Designing a minibinder for a yippee-like protein

A tyrosine on a helix of Protein yippee-like offers a binder a broad aromatic ring to rest against. The rest of the site includes a loop of greasy and polar residues and several positive charges.

The target sequence: MAPRGGTAQAEQHARTFRSYLPMGVRTYSCIHCRAHLADHHQLISKSFQGSQGRAYLFNSVVNVGCGPAEERVLLTGLHAVADIYCESCKTTLGWKYEHAFETSQKYKEGKYIIEVAHMVKENCWE

The starting design, a helical minibinder of 78 residues: QSFEELKEEAKELIKRLLKQLRKLLKRKPGNVAIKSHLSMLKLIREGFEKGDMPDDKEDAEDQLEILESIEKEVKALQ

This is the structural model for those sequences.
């Protein structure tokens, strides 16, 4: 009787992160561990800045963990933000907007900033 | 549609939506959605003006999808 390990051969390479983005789209990955972070279609704006330079605003991301939310006074007013990190390798990535106290800034709530210095372009960028 | 045509279409839509939202804001000065849409449109316009976005046809299409979503919400606020 053959063992029920048919899927064992299909899982030879170890999983390094929970979610994989679709193969046919342009993606960003963690510069350290190459875990998938974001689908380029989720990019809203490239017009942000972080401590390590330019940063991108994404509608959604994958394989990202959040620290505790803290209130910070940003150029556009008071926000509650949580630092974010790569879930796989724990490198710092940017921040998540948890709350915007200025009503004009509410569009940022639930959205993610990843600093360009922490990403690489990976799939389908030709 | 070419990249340049999509880019120009997006710029025209940004201008039109900003005008509509400014008029709506005068009628509804406390409306959170109007204020938020204005700020998002200004952010998108800034990207176009700086040359940060769009880089190619697919980017222009993605930006137009965002703008058209805003347009639907603006129509609902009329």
């Amino acid at each position: 009787m053959a063992p029920r390990g048919g899927t064992a051969q299909a899982e030879q390479h170890a999983r390094t992160f929970r979610s994989y983005l679709p193969m046919g789209v342009r993606t960003y990955s963690c510069i350290h561990c190459r875990a998938h972070l974001a689908d380029h279609h989720q990019l809203i704006s490239k017009s942000f800045q972080g401590s390590q330079g330019r940063a991108y605003l994404f509608n959604s991301v994958v394989n990202v963990g959040c620290g505790p939310a803290e209130e910070r006074v940003l150029l556009t007013g008071l926000h509650a933000v949580a630092d974010i990190y790569c879930e796989s390798c724990k490198t710092t990535l940017g921040w998540k907007y948890e709350h915007a106290f200025e009503t004009s800034q509410k569009y940022k709530e639930g959205k993610y900033i990843i600093e360009v210095a922490h990403m690489v372009k990976e799939n389908c960028w030709e | 549609q070419s990249f340049e045509e999509l880019k120009e279409e997006a710029k025209e839509l940004i201008k039109r939506l900003l005008k509509q939202l400014r008029k709506l804001l005068k009628r509804k000065p406390g409306n959170v959605a109007i204020k938020s849409h204005l700020s998002m449109l200004k952010l998108i316009r800034e990207g176009f003006e700086k040359g940060d976005m769009p880089d190619d046809k697919e980017d222009a299409e993605d930006q137009l999808e965002i703008l058209e979503s805003i347009e639907k919400e603006v129509k609902a606020l009329q």

All structures and binding effects here are computed predictions, and none has been measured. Every substitution is in the binder, and each mutant is made from and compared with the running best, initially the starting design.

With Asp52Asn/Gln63Glu/Ile70His in place, predicted binding falls sharply. Asp52, in the binder's loop, forms a salt bridge with target Arg54, which neutral asparagine cannot keep. On helix 3, Gln63 donates or accepts a hydrogen bond at the backbone of target Ile44, while Ile70 has no steady partner. The mutant has no reliable pose to show which change matters.

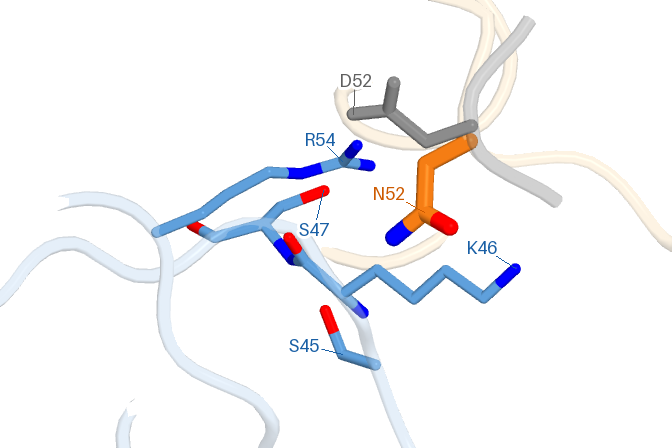
Asp52Asn overlaid on the earlier pose, with the old side chain gray, the new one orange, and target Lys46, Ser47 and Arg54 blue. Throughout, dashed lines are the polar contacts of just the one model drawn; a bond that most other predictions lack is treated as absent in the text.

With Lys35Leu/Ser39Met/Asp56Lys, the binder's modelled hold loosens greatly. On helix 2, Lys35 and Ser39 meet target Ser104, the serine through a hydrogen bond, and loop residue Asp56 pairs with target Arg26. Losing a hydroxyl and reversing a charge may explain why no clear pose emerges.

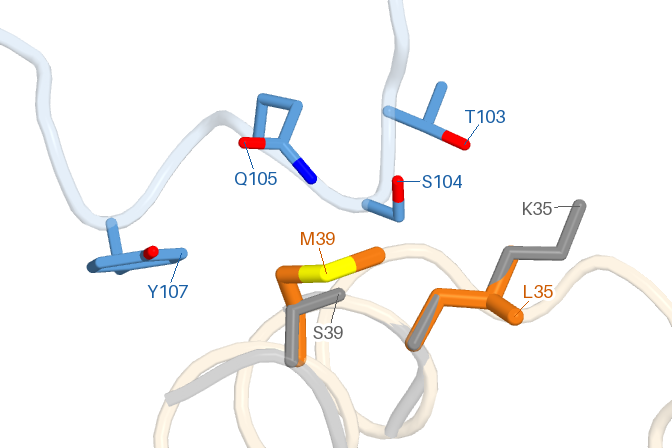
Ser39Met and Lys35Leu overlaid on the earlier pose, near target Ser104 and Tyr107.

Predicted binding after Val32Phe/Ser39Ala/Glu58Phe deteriorates badly. Bulky rings replace Val32, which touches target Thr103, and Glu58, which engages target Arg26 and His41, while Ser39 loses its hydroxyl. The placement is uncertain, but lost polar bonds are a plausible cause.

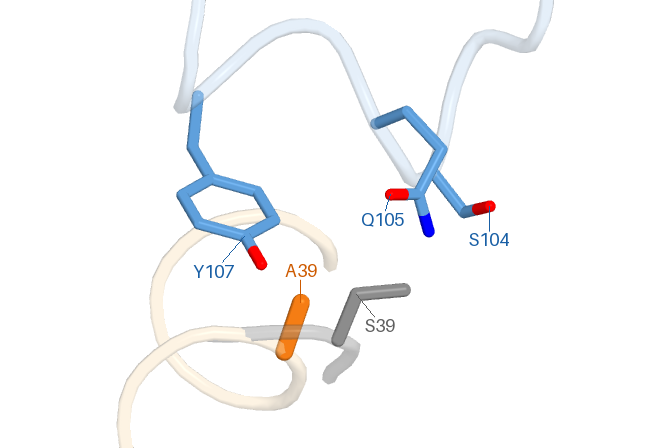
Ser39Ala beside target Ser104, Gln105 and Tyr107.

What Met53Phe/Asp62Leu/Gln63Asn does, basically, is cut predicted binding steeply. Phe53 covers more of the target loop than methionine does, but Leu62 trades a hydrogen bond to target His41 for contact with target Leu43, and the shorter Asn63 loses target Ile44. The binder shifts, and helix 2 sheds contacts too.

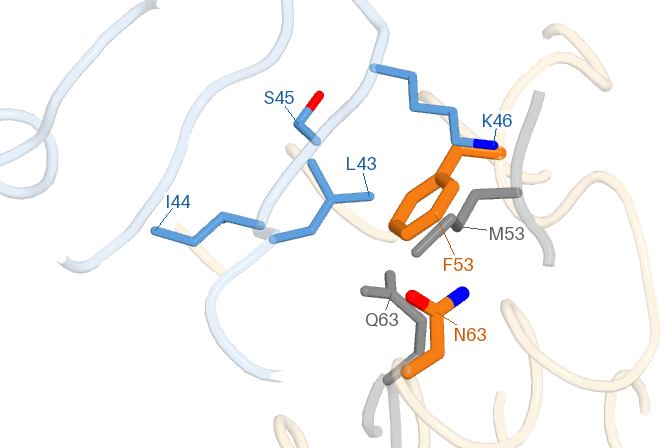
Met53Phe and Gln63Asn with target Leu43, Ile44, Ser45 and Lys46.

With Val32Gln/Lys35Gln/Ser36Tyr in place, computed binding drops a long way. The original helix 2 residues meet target Thr103, Ser104 and the backbone of Tyr107, respectively. Tyrosine may be too large for the serine's spot, though there is no dependable pose to confirm it.

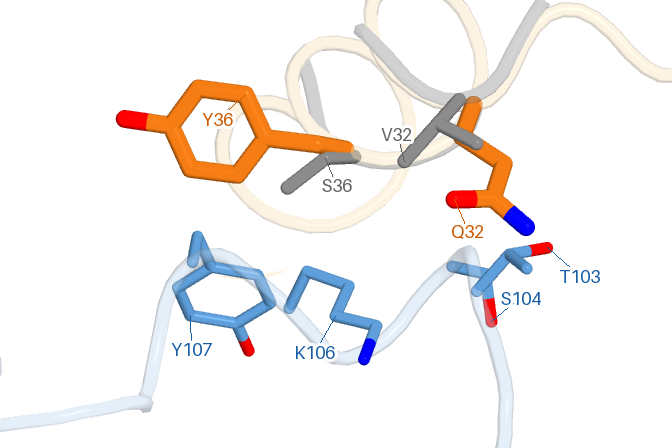
Ser36Tyr and Val32Gln overlaid on the earlier pose, near target Thr103 and Tyr107.

With Glu58Ala/Asp59Phe/Gln63Lys, the predicted grip becomes much looser. Glu58 and Asp59 both form salt bridges with target Arg26. Removing them and adding a lysine probably makes helix 3 a poor match for this positive surface, and the mutant finds no convincing position.

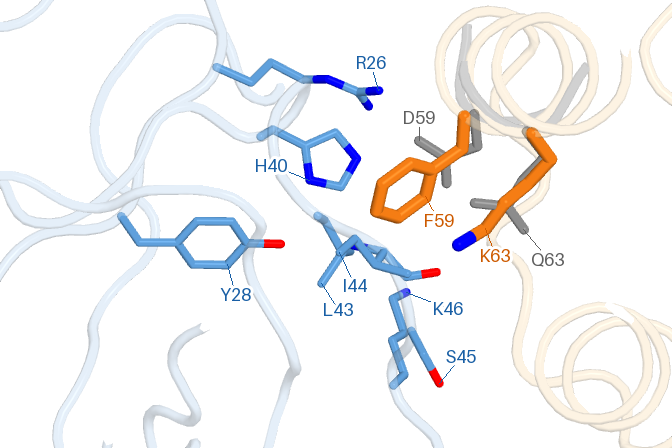
Asp59Phe and Gln63Lys overlaid on the earlier pose, near target Arg26, His40, Ile44 and Lys46.

Modelled binding after Ser39Asn/Asp52Ala/Ile66Gln worsens severely. The binder moves, and Gln66 gains hydrogen bonds to the target backbone at His40, His41 and Leu43. These apparently cannot make up for the lost salt bridge to target Arg54 and the lost helix 2 contacts with target Ser104 and Tyr107.

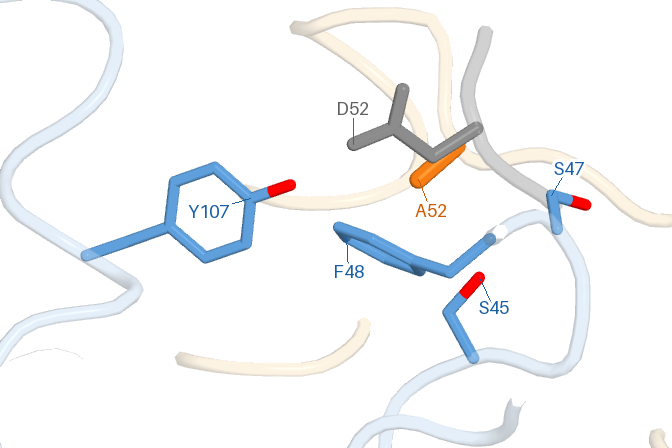
Asp52Ala near target Ser45, Ser47 and Phe48, with the old binder overlaid on the new pose.

What Ser36Asp/Met40Leu/Leu43His does is boost predicted binding greatly. Along helix 2, Asp36 rests against target Tyr107 instead of bonding to its backbone, and Leu40 reaches target Ile44 as well as Tyr107. His43 keeps leucine's contacts with target Phe48 and Tyr107 and adds a hydrogen bond to target Ser45, so a polar ring seems to suit this mixed patch.

The pose also shifts. Binder Val32 and Lys35 lose their contacts and Asp52 its salt bridge, while Asp55, Glu58 and Asp59 pair with target Arg54, Lys121 and Lys46, respectively. No single substitution can take the credit, and all three are carried forward as the running best.

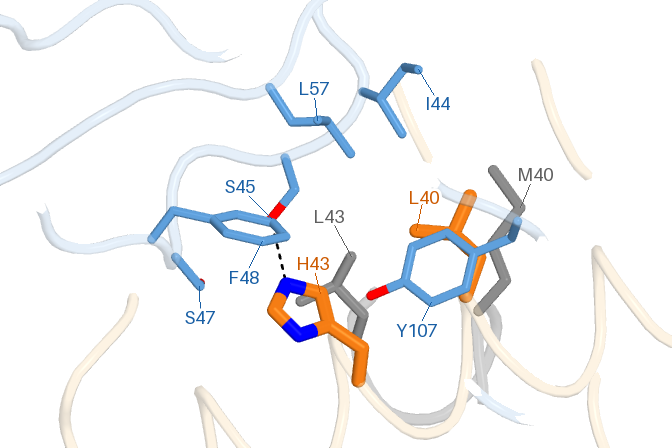
Leu43His and Met40Leu with target Ile44, Ser45, Phe48 and Tyr107.

With Gly47Ala/Asp52Asn/Ile70His in place, predicted binding rises. Ala47 adds a methyl against target Ser47, which glycine only grazes. Asn52 replaces an aspartate now scarcely touching target Arg54, bonds to the backbone of target Ser47 and contacts Gln49. His70 bonds to the backbone of target Ile44. Meanwhile, binder His43 leaves target Tyr107 and moves its hydrogen bond to the target's Ser47 backbone.

This mutant becomes the running best. Two of its substitutions also appear in the poorly performing first mutant, which suggests that their value depends on the pose or on the accompanying changes.

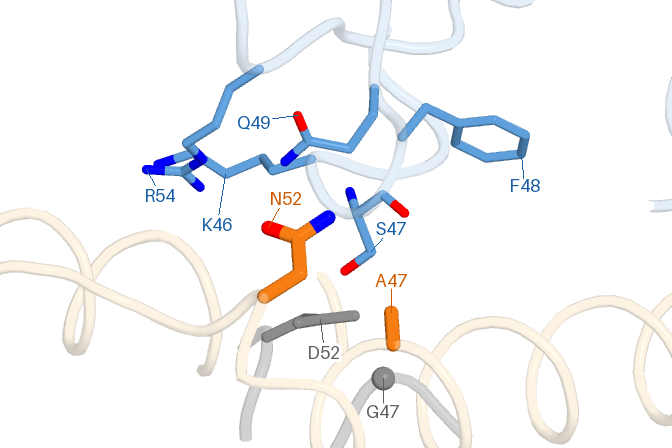
Asp52Asn and Gly47Ala with target Ser47, Gln49 and Arg54.

With Asp36Ile/His43Phe/His70Trp, the computed hold slackens drastically. Both histidines hydrogen bond to the target loop's backbone. Phenylalanine's side chain cannot do that and tryptophan is much bulkier, which, together with the change beside target Tyr107, may account for the lack of a settled pose.

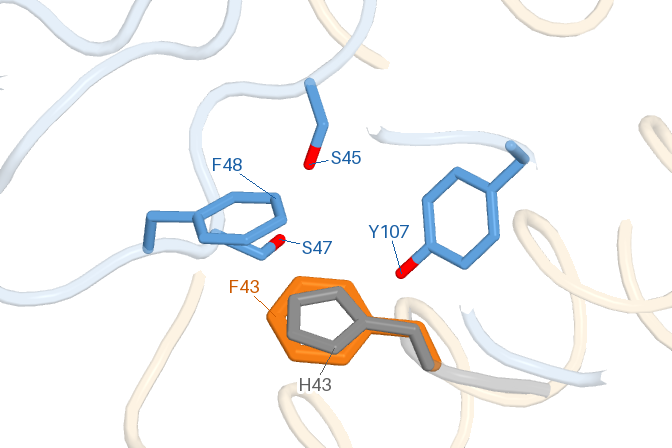
His43Phe with target Ser45, Ser47, Phe48 and Tyr107.

Expected binding after Ala47Ile/Glu58Ala/Asp62Val deteriorates sharply. In the running best, Asp62 bridges target Arg26 and Lys46 and bonds to His40, while Glu58 pairs with target Lys121. Nonpolar replacements cannot do this work, and Ile47 may crowd target Ser47. No trustworthy pose results.

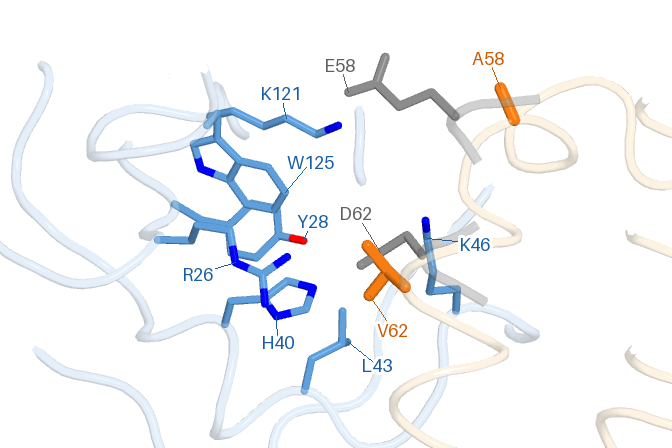
Asp62Val and Glu58Ala overlaid on the earlier pose, near target Arg26, His40, Lys46 and Lys121.

What Phe3Tyr/Ser39Gly/His70Thr does is reduce modelled binding heavily. Position 3, on helix 1, has no steady target contact either way. Gly39 loses the hydrogen bond to target Ser104, Thr70 loses the one to target Ile44, and binder Asn52 lets go of target Ser47. Together, these backbone bonds appear to matter.

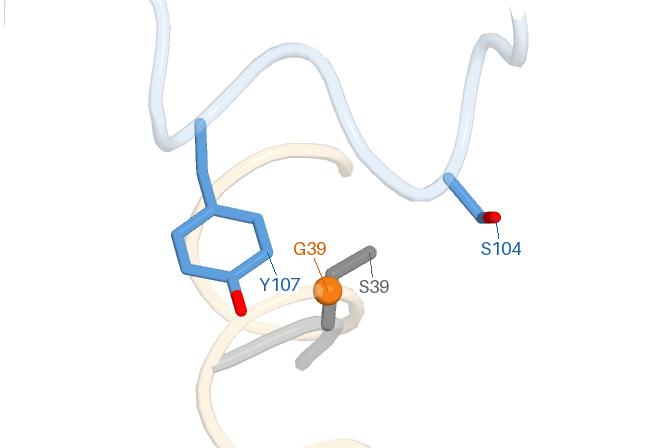
Ser39Gly beside target Ser104 and Tyr107.

With Asp36Ser/Ala47Arg/Asp55Glu in place, predicted binding plunges. Position 36 reverts to serine beside target Tyr107, arginine may not fit against target Ser47, and glutamate lengthens the acid paired with target Arg54. Without a firm pose, the cause stays open.

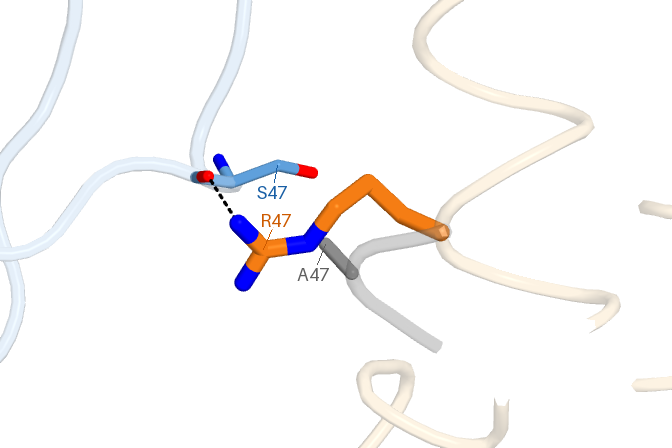
Ala47Arg beside target Ser47.

With Asp36Glu/Glu58Lys/Asp59Ser, the expected hold weakens greatly. Besides lengthening the acid at target Tyr107, the mutant puts a positive charge opposite target Lys121 and removes the partner of target Lys46 and Arg54. Its pose is unresolved, but mismatched charge is a likely problem.

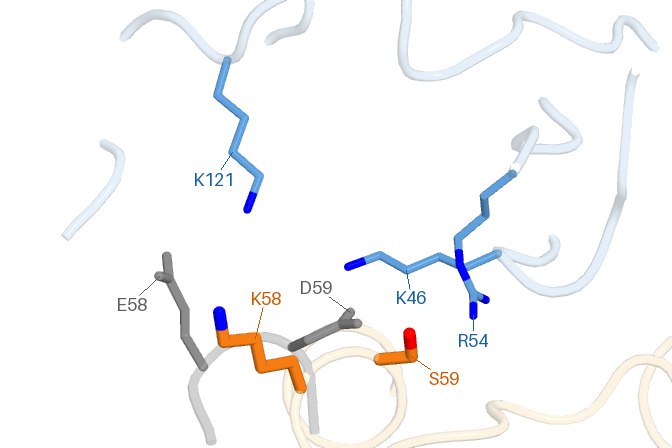
Asp59Ser and Glu58Lys with target Lys46, Arg54 and Lys121.

Computed binding after His43Val/Ile44Leu/Asp62Tyr declines steeply. The binder's Ile44 only brushes the target, so the likelier costs are the His43 bond to target Ser47 and the Asp62 salt bridges. The new contacts cannot be placed reliably.

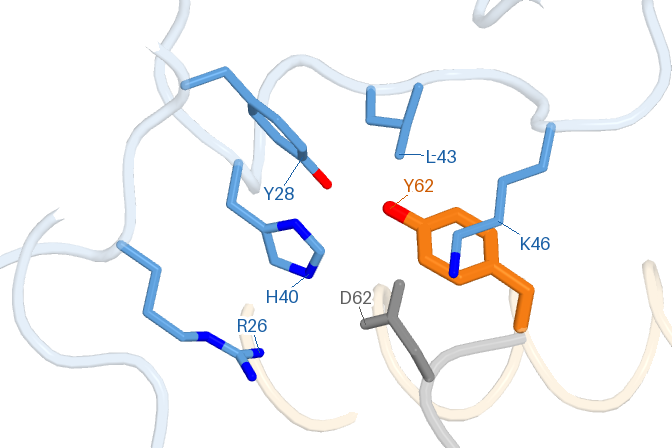
Asp62Tyr with target Arg26, His40 and Lys46.

What Ile44Ser/Asn52His/Asp59Glu does is lower predicted binding by a wide margin. Histidine may not reproduce the fit of Asn52 at target Ser47, and Glu59 keeps its charge but changes its reach toward target Lys46 and Arg54. Serine at binder position 44 could also destabilize helix 2. No clear pose separates these possibilities.

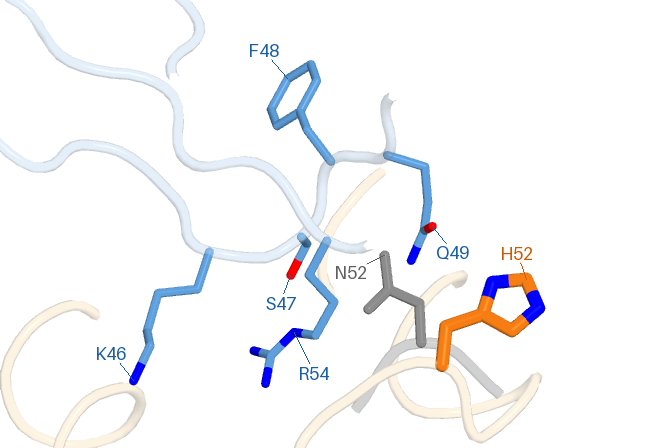
Asn52His overlaid on the earlier pose, near target Ser47, Gln49 and Arg54.

The best design overall carries Ser36Asp/Met40Leu/Leu43His/Gly47Ala/Asp52Asn/Ile70His. It has a confidently modelled interface and is predicted to bind far better than the start.

Its sequence: QSFEELKEEAKELIKRLLKQLRKLLKRKPGNVAIKDHLSLLKHIREAFEKGNMPDDKEDAEDQLEILESHEKEVKALQ

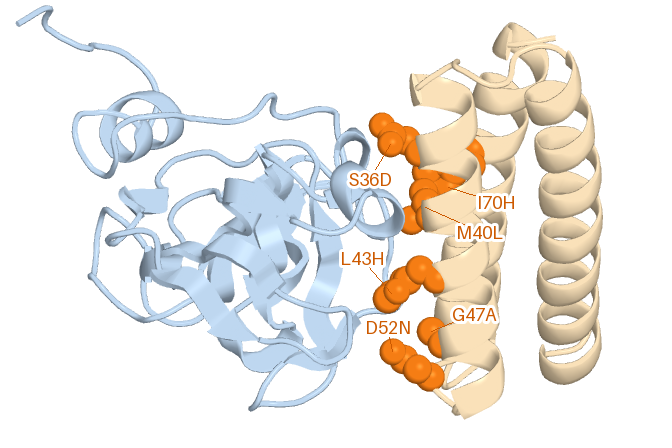
The final complex, with the target pale blue, the binder pale orange and the substituted side chains as orange spheres.

The predictions favor a binder whose helix 2 sets modest side chains, Asp36, Ser39 and Leu40, against target Tyr107, with the serine also bonding to the backbone of target Ser104. Along the target loop they favor polar side chains that can reach the backbone: His43 and Asn52 for target Ser47, and His70 for target Ile44. A small Ala47 and a hydrophobic Ile66 complete the binder's packing there.

They also favor acids at binder positions 55, 58, 59, 62 and 65, facing target Arg26, Lys46, Arg54 and Lys121. Because the substitutions come in groups, rules for single positions are tentative. Still, the predictions argue against removing or reversing those charges, replacing Ser39 or either interface histidine, and putting a bulky side chain at position 47.